**Scientist:** The target is a Hint domain-containing protein from Roseobacteraceae: MTSPLLPHQRRLSATERMPVTAVQRFARAGDRPRRDLPMMRRMEVAALNADFSIQEQSFAVPQTEVFERAVSGFARGTVLATPNGPVAIEDLLPGDMVQSSQGPQRVRWIGSAAIMPDQALPGSMLDGLIRVTAEAFGVGRPGSDVVLGPGAAILHNPPQFRAATGEGHVLTPVQDFIDGVSVFKVTPPSAVKIYHLMLDRHAAVQAGGLEVESYHPGSGAVGRMGENAQRLFMSLFPFLTHPRDFGALGFPRVELEMLEGLRVG

The starting design is an 86-residue minibinder: MKIEDYEEKYGPEAIAYAREEWKEVFAAFKAKHGLSPDTSEDDVDSDGLSPEERLARRRELNRLRLEVVLQAQVANFKAEEAEEGQ

Predicted structure:
Amino acid sequence: MTSPLLPHQRRLSATERMPVTAVQRFARAGDRPRRDLPMMRRMEVAALNADFSIQEQSFAVPQTEVFERAVSGFARGTVLATPNGPVAIEDLLPGDMVQSSQGPQRVRWIGSAAIMPDQALPGSMLDGLIRVTAEAFGVGRPGSDVVLGPGAAILHNPPQFRAATGEGHVLTPVQDFIDGVSVFKVTPPSAVKIYHLMLDRHAAVQAGGLEVESYHPGSGAVGRMGENAQRLFMSLFPFLTHPRDFGALGFPRVELEMLEGLRVG
Amino acid sequence: MKIEDYEEKYGPEAIAYAREEWKEVFAAFKAKHGLSPDTSEDDVDSDGLSPEERLARRRELNRLRLEVVLQAQVANFKAEEAEEGQ
Repeated sequence: MTSPLLPHQRRLSATERMPVTAVQRFARAGDRPRRDLPMMRRMEVAALNADFSIQEQSFAVPQTEVFERAVSGFARGTVLATPNGPVAIEDLLPGDMVQSSQGPQRVRWIGSAAIMPDQALPGSMLDGLIRVTAEAFGVGRPGSDVVLGPGAAILHNPPQFRAATGEGHVLTPVQDFIDGVSVFKVTPPSAVKIYHLMLDRHAAVQAGGLEVESYHPGSGAVGRMGENAQRLFMSLFPFLTHPRDFGALGFPRVELEMLEGLRVG
Repeated sequence: MKIEDYEEKYGPEAIAYAREEWKEVFAAFKAKHGLSPDTSEDDVDSDGLSPEERLARRRELNRLRLEVVLQAQVANFKAEEAEEGQ
């Protein structure tokens, strides 16, 4: 068990103990403020330093969409393909290599949080996880059931998008595929650890044969945040100095409704 | 939905490009269906069509709009990728 008050996190502990006034500032700065300030959540961050050492920090972050998406990729137990064989998400560290849609890549950053989906606050996106059953997206995709976060997106190759644009692959939110049979929401009654990971370049990783998006906040998303929210958000990524340092998206993000609108019909 | 409704999702640069391409696509759509060049997007189904024909025309218009927006999004991603590869 790691505590945010442990001495080895001395330099980083200041952000863990942010006062109530800091929470009030962030709630006012364009985060779709409400009369009641959102409750804070503990978020764990592991990041790779320039010298390849690992920096670990614990943060108190608002329970708002922009912060919740940073942990909303994979449930504990999700197995990812690596060059050295499958590895569970909870066993990966920054610096480890994973297989990606753009070849093997180094994990730069891992964000995680413990959540209670059946006790989520109103408006929180973390009120459930998404179960994808074996072969929901084709043979071996996935090879066995996987449980993803509500912010996860699937890399796929819809023919109507290829016909319209000349591009083969897009990222589509996994939630868009919910049909109650092959892809459906689950609400565990107990605590669940949920993770996301960032690579050197935005791509998709392989979760049991299913290609799932690596973390990227989205082009321009940070610039649309209020000033206080932006400062806190960027502090989660100590290896970055400017929002543009997240780099370009590796694939277009297109909702399923848009893809369905392209079908001739 | 109109091209401008996608600006929040795709950013102003992609939508500005899409808006310019849309002018030509919409003009071609109007010519295809024998509509006056002055016909607005809201009026493309106002003359003499059955309910089924109106729906089909609206679906075609929406599909063309989405194609233009998504083509602009792809072009923008390719431009950004080339800049980072420099």

How does it sit on the target?

**Colleague:** The structures and binding outcomes here are all computational estimates, and none has been measured. The binder's third helix supplies most of the interface. Its L70 rests against target F161, V254, M258 and L262, with binder L66, V74 and F77 extending the nonpolar strip. From the first helix, Y6 and Y10 touch target M258, while K9 forms a salt bridge with target E255.

**Scientist:** What happens if the binder changes from Q to R at position 71 and E to Q at position 81?

**Colleague:** Both lie in the third helix. Q71 hydrogen-bonds to the target backbone at A164 and touches T165, while E81 has no lasting contact. The pair is expected to enhance affinity greatly and becomes the reference, the design that further edits build on. R71 keeps the same contacts, and Q81 adds a hydrogen bond to the target backbone at L249. That bond may help, but this step cannot separate the edits.

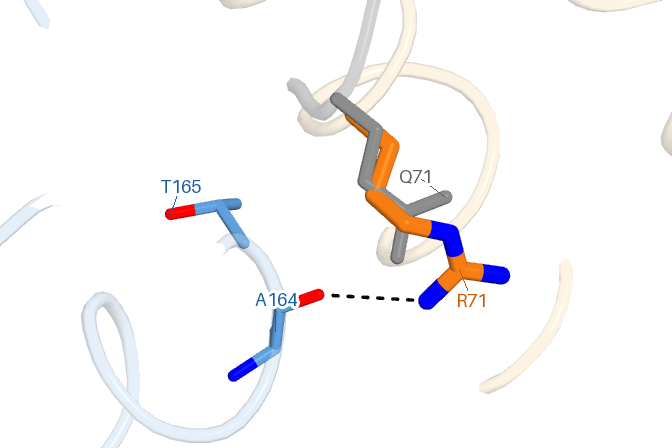
Q to R at position 71 beside target A164 and T165, with the old side chain gray, the new one orange and target residues blue. The close-ups each come from a single predicted structure, whose polar contacts are dashed; the text goes by what most predictions agree on, which may be fewer bonds.

**Scientist:** And F to M at position 77?

**Colleague:** F77 lies against the target loop from L249 to P252. The predicted effect is positive, so M77 joins the reference. It touches target L249, F251 and P252, while binder V74 gains contact with P252 and binder E8 gains a backbone hydrogen bond with target R224. A flexible chain may fit this loop more comfortably than a rigid ring.

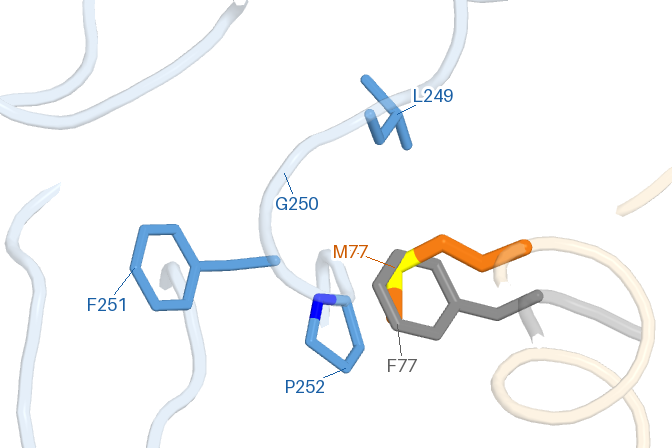
F to M at position 77, with target L249, G250, F251 and P252.

**Scientist:** What about K to Y at position 78?

**Colleague:** K78, in the third helix, forms a salt bridge with target E167. Predicted affinity is about the same, and the reference keeps lysine. Tyrosine lies against E167 and hydrogen-bonds to it, perhaps compensating for the lost charge pair.

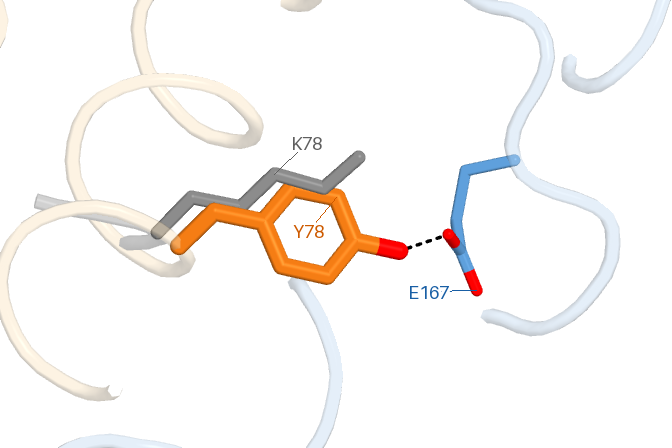
K to Y at position 78, with target E167.

**Scientist:** How does V to H at position 74 fare?

**Colleague:** V74 nestles among target F161, T165, E167 and P252. This edit is expected to reduce affinity sharply, so valine stays. Histidine retains only E167, to which it hydrogen-bonds, and binder K78 loses its salt bridge. The larger, polar ring probably cannot occupy the space that valine fills.

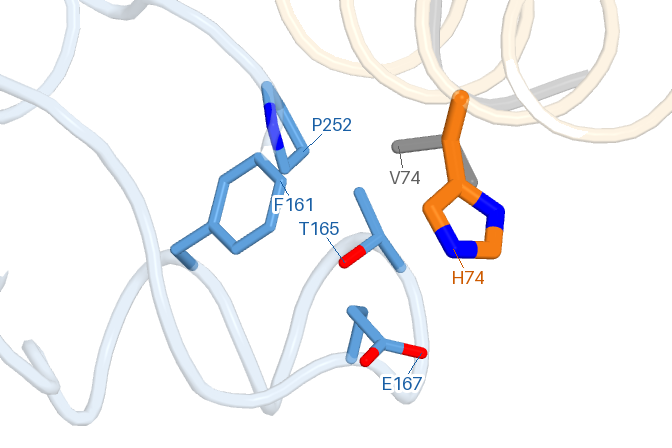
V to H at position 74, with target F161, T165, E167 and P252.

**Scientist:** What does E to Y at position 84 do?

**Colleague:** E84, at the end of the third helix, touches target G247 and A248 and hydrogen-bonds to the latter's backbone. The predicted effect is neutral, and the edit is dropped. Tyrosine touches both residues as well as target R244, bonding to that backbone instead, while binder E8 loses its bond. This looks like an even trade.

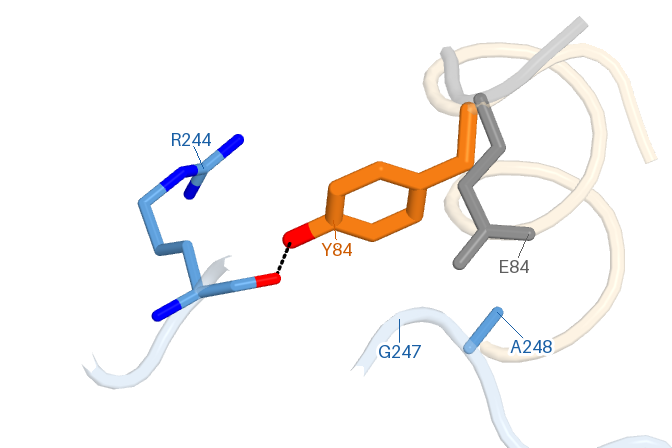
E to Y at position 84, with target R244, G247 and A248.

**Scientist:** And R to I at position 63?

**Colleague:** In the reference, this third-helix arginine leans on target L262. Expected affinity hardly moves, so R63 remains. Isoleucine only grazes target G261, L262 and R263, suggesting that close packing here contributes little.

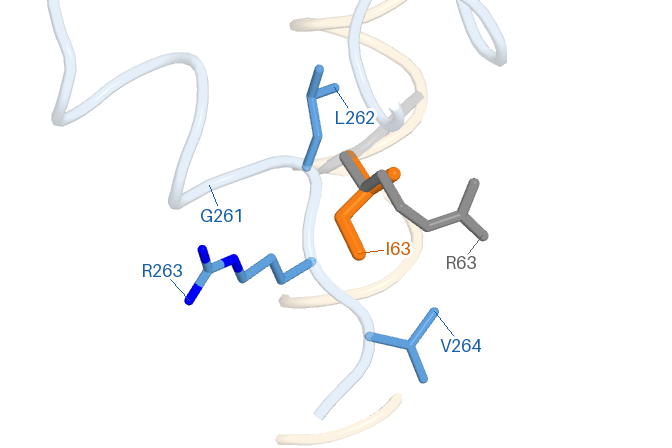
R to I at position 63, with target G261, L262, R263 and V264.

**Scientist:** What comes of E to V at position 8?

**Colleague:** E8, in the first helix, has that backbone hydrogen bond with target R224. No real change in affinity is predicted, and the reference stands. Valine just brushes R224, so the bond appears dispensable.

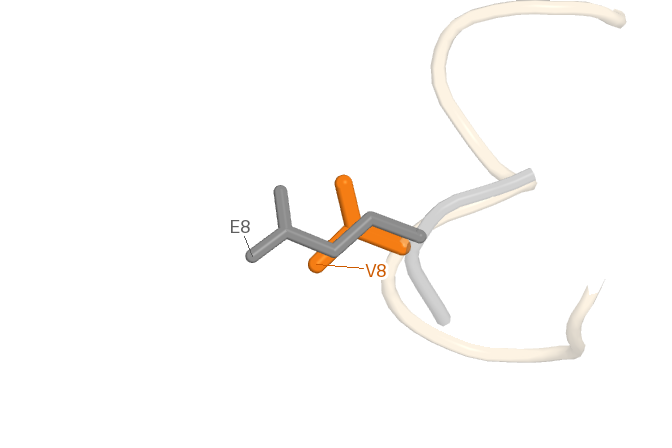
E to V at position 8, with no target residue near enough to draw.

**Scientist:** Suppose a step combines R to L at position 71 with M to F at position 77?

**Colleague:** R71 touches target A164 and T165 and bonds to the A164 backbone, while M77 meets target L249, F251 and P252. The predicted effect is strongly negative, and neither edit is kept. Leucine still touches T165, but its side chain cannot donate a hydrogen bond. F77 resumes its earlier contacts, and binder Q73 and V74 lose contact with P252. The ring already fared worse than methionine, and the missing bond may add to the cost, though leucine's share is not isolated.

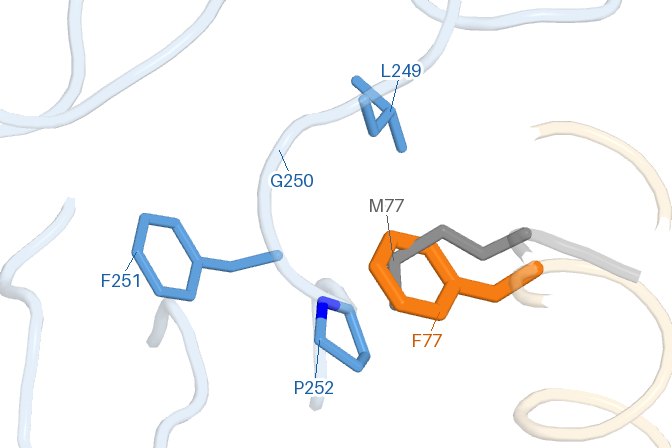
M to F at position 77, with target L249, G250, F251 and P252.

**Scientist:** How about L to I at position 66?

**Colleague:** L66 sits against M258 and G261 in a target helix. Affinity is expected to stay level, leaving the reference as it is. Isoleucine adds target L262, but other contacts lapse, including binder Y10's with M258, so gains and losses may cancel.

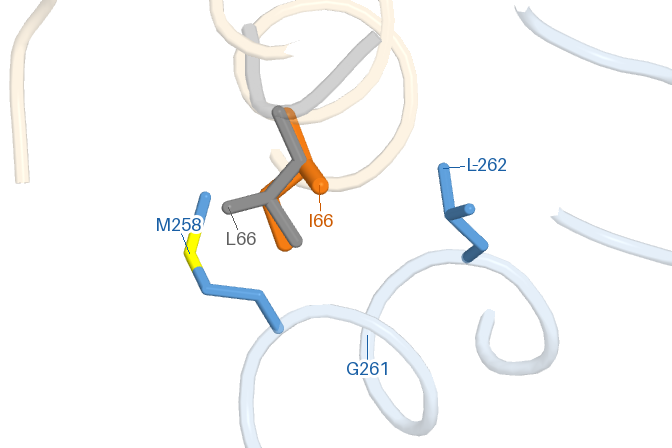
L to I at position 66, with target M258, G261 and L262.

**Scientist:** What follows from V to Q at position 74 with E to P at position 84?

**Colleague:** V74 contacts target F161, T165, E167 and P252, and E84 contacts target G247 and A248. Together the edits are expected to reduce affinity greatly, and both are discarded. Glutamine retains only E167, while proline makes no stable contact. As with histidine, lost nonpolar packing at 74 is a plausible cause, but proline could also disturb the helix end.

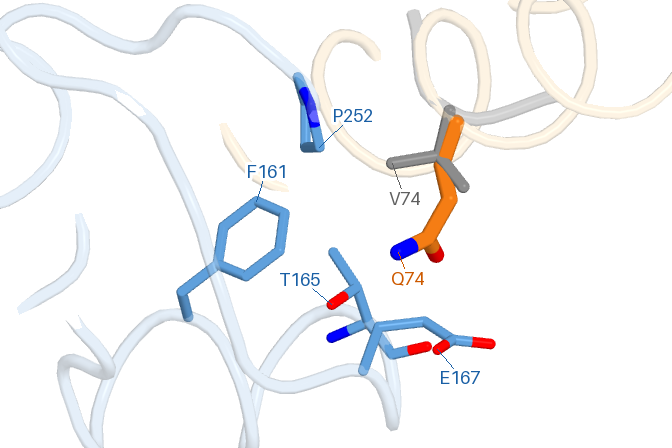
V to Q at position 74, with target F161, T165, E167 and P252.

**Scientist:** And M to L at position 77?

**Colleague:** M77 rests on target L249, F251 and P252. The prediction is essentially unchanged, so methionine stays. Leucine reaches the same residues, which suggests that this loop suits either aliphatic chain better than phenylalanine.

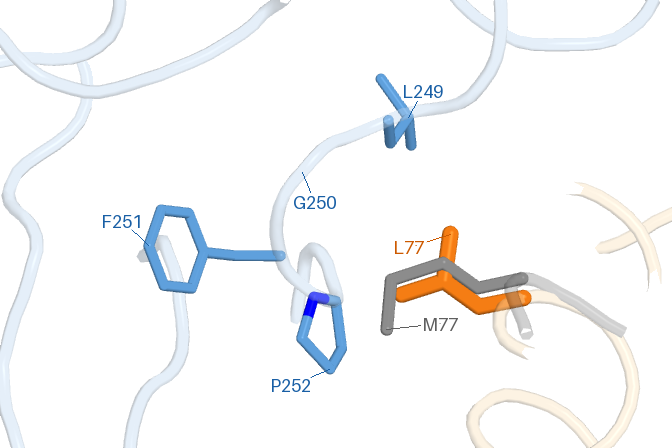
M to L at position 77, with target L249, G250, F251 and P252.

**Scientist:** What about L to I at position 66, Q to V at position 73 and E to L at position 84 together?

**Colleague:** L66 touches target M258 and G261, and E84 touches target G247 and A248. Between them on the helix, Q73 meets target P252 and bonds to the R253 backbone. This combination is expected to enhance affinity and becomes the reference. I66 adds target L262, V73 scarcely reaches P252, and L84 keeps its neighbors while binder Q86 takes over the bond to the A248 backbone. The edit at 66 was neutral alone, and the contacts do not clearly explain the combined gain.

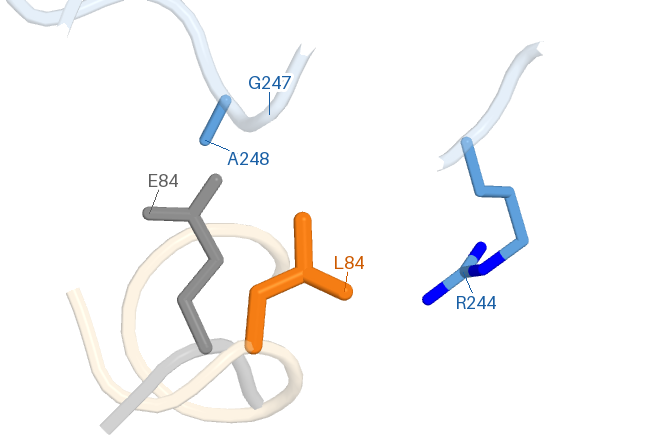
E to L at position 84, with target R244, G247 and A248.

**Scientist:** How do Y to F at position 6, Y to A at position 10 and V to M at position 69 fare?

**Colleague:** Both tyrosines lie against target M258, which V69 in the third helix only skims. Y10 now also bonds to the target backbone at R253. The predicted effect is negative, so the reference holds. F6 and M69 both contact M258, but A10 has no consistent partner. Losing Y10's packing and bond is a likely explanation, although the edits are not separated.

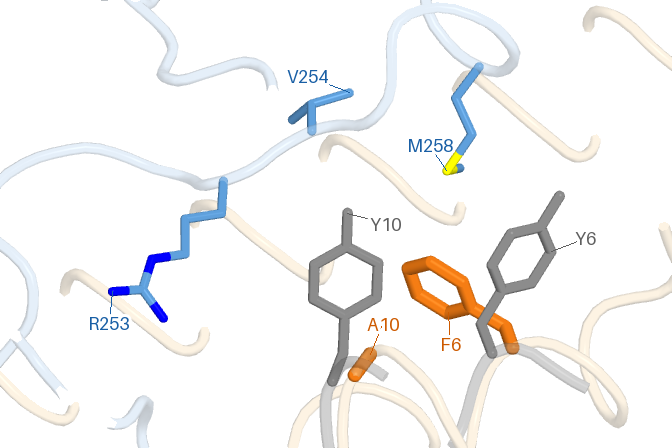
Y to A at position 10 and Y to F at position 6, with target R253, V254 and M258.

**Scientist:** And R to Q at position 59 with R to K at position 63?

**Colleague:** These third-helix arginines touch target V264 and L262, respectively. Modelled affinity stays about where it was, and neither edit carries forward. Each replacement keeps the same partner, so the carbon portion of the chain may be enough.

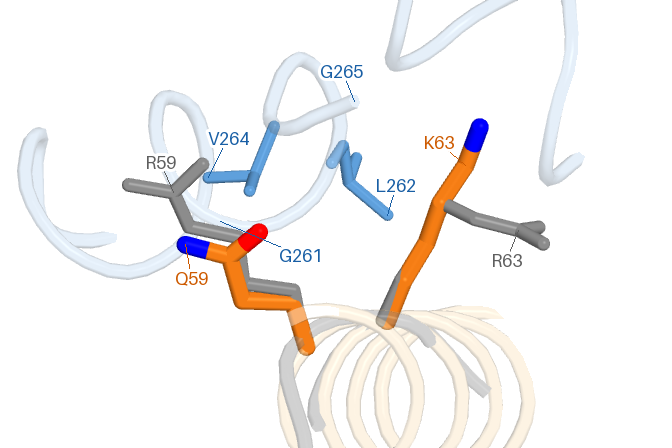
R to K at position 63 and R to Q at position 59, with target G261, L262, V264 and G265.

**Scientist:** What happens with E to R at position 67, R to Q at position 71 and L to E at position 84?

**Colleague:** Along the third helix, E67 touches target L262, R71 engages target A164 and T165, and L84 meets target G247 and A248. The net predicted effect is neutral, and the reference is retained. R67 makes only glancing contact, Q71 preserves the A164 bond, and E84 reclaims the A248 bond from binder Q86. Donating a hydrogen bond may matter more than charge at 71, though opposing effects could be hidden here.

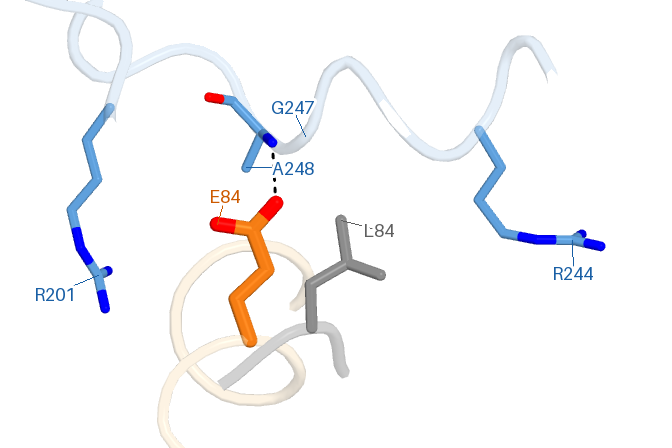
L to E at position 84, with target R201, R244, G247 and A248.

**Scientist:** What does E to I at position 83 do?

**Colleague:** E83, late in the third helix, has no persistent target contact. Affinity is expected to remain similar, and glutamate stays. Isoleucine finds no partner either, which probably explains the indifference.

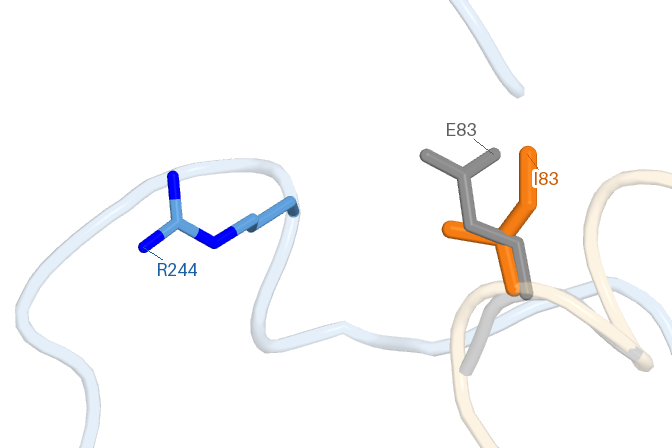
E to I at position 83, with target R244.

**Scientist:** And L to A at position 55 with L to A at position 84?

**Colleague:** L55, in the third helix, makes no regular target contact, while L84 touches target G247 and A248. Little change in affinity is predicted, so both leucines remain. Neither alanine engages the target, suggesting that packing at 84 is not essential.

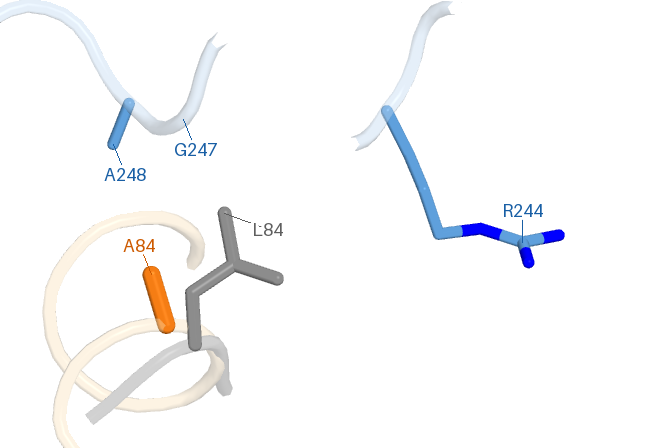
L to A at position 84, with target R244, G247 and A248.

**Scientist:** Which design comes out best overall?

**Colleague:** The reference carrying I66, R71, V73, M77, Q81 and L84. Its modelled interface is confident, and its predicted affinity is far above that of the start. Its sequence is: MKIEDYEEKYGPEAIAYAREEWKEVFAAFKAKHGLSPDTSEDDVDSDGLSPEERLARRRELNRLRIEVVLRAVVANMKAEQAELGQ

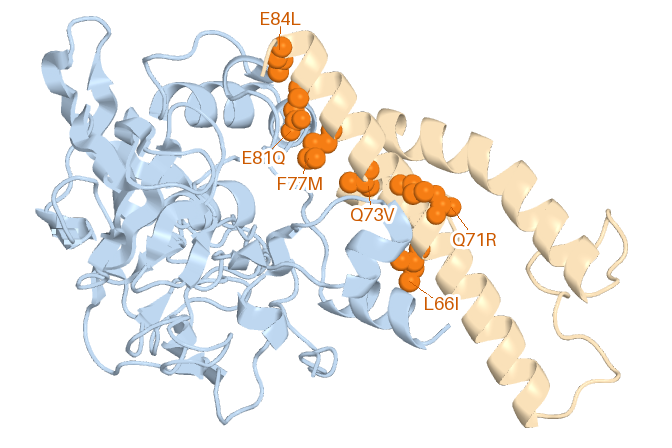
The whole final complex, with the target pale blue, the binder pale orange and side chains that differ from the start as orange spheres.

**Scientist:** So what does this target want from a binder?

**Colleague:** The predictions favor a helix with an aliphatic face. That means leucine or isoleucine at 66 against target M258, compact valine at 74 beside target F161, and methionine or leucine at 77 along the target's L249 to P252 loop. Binder L70 sits centrally, though no edit tests it.

They also appear to favor hydrogen bonds to the target backbone around that face, from binder Y10 to R253, arginine or glutamine at 71 to A164, and binder Q81 to L249. That evidence comes from combined edits. Binder positions 8, 55, 59, 63, 78 and 83 tolerate the replacements tried, and 84 accepts several side chains.

The predictions argue against larger polar residues at 74 and phenylalanine at 77. More tentatively, they argue against removing the tyrosine at 10 or the hydrogen-bond donor at 71.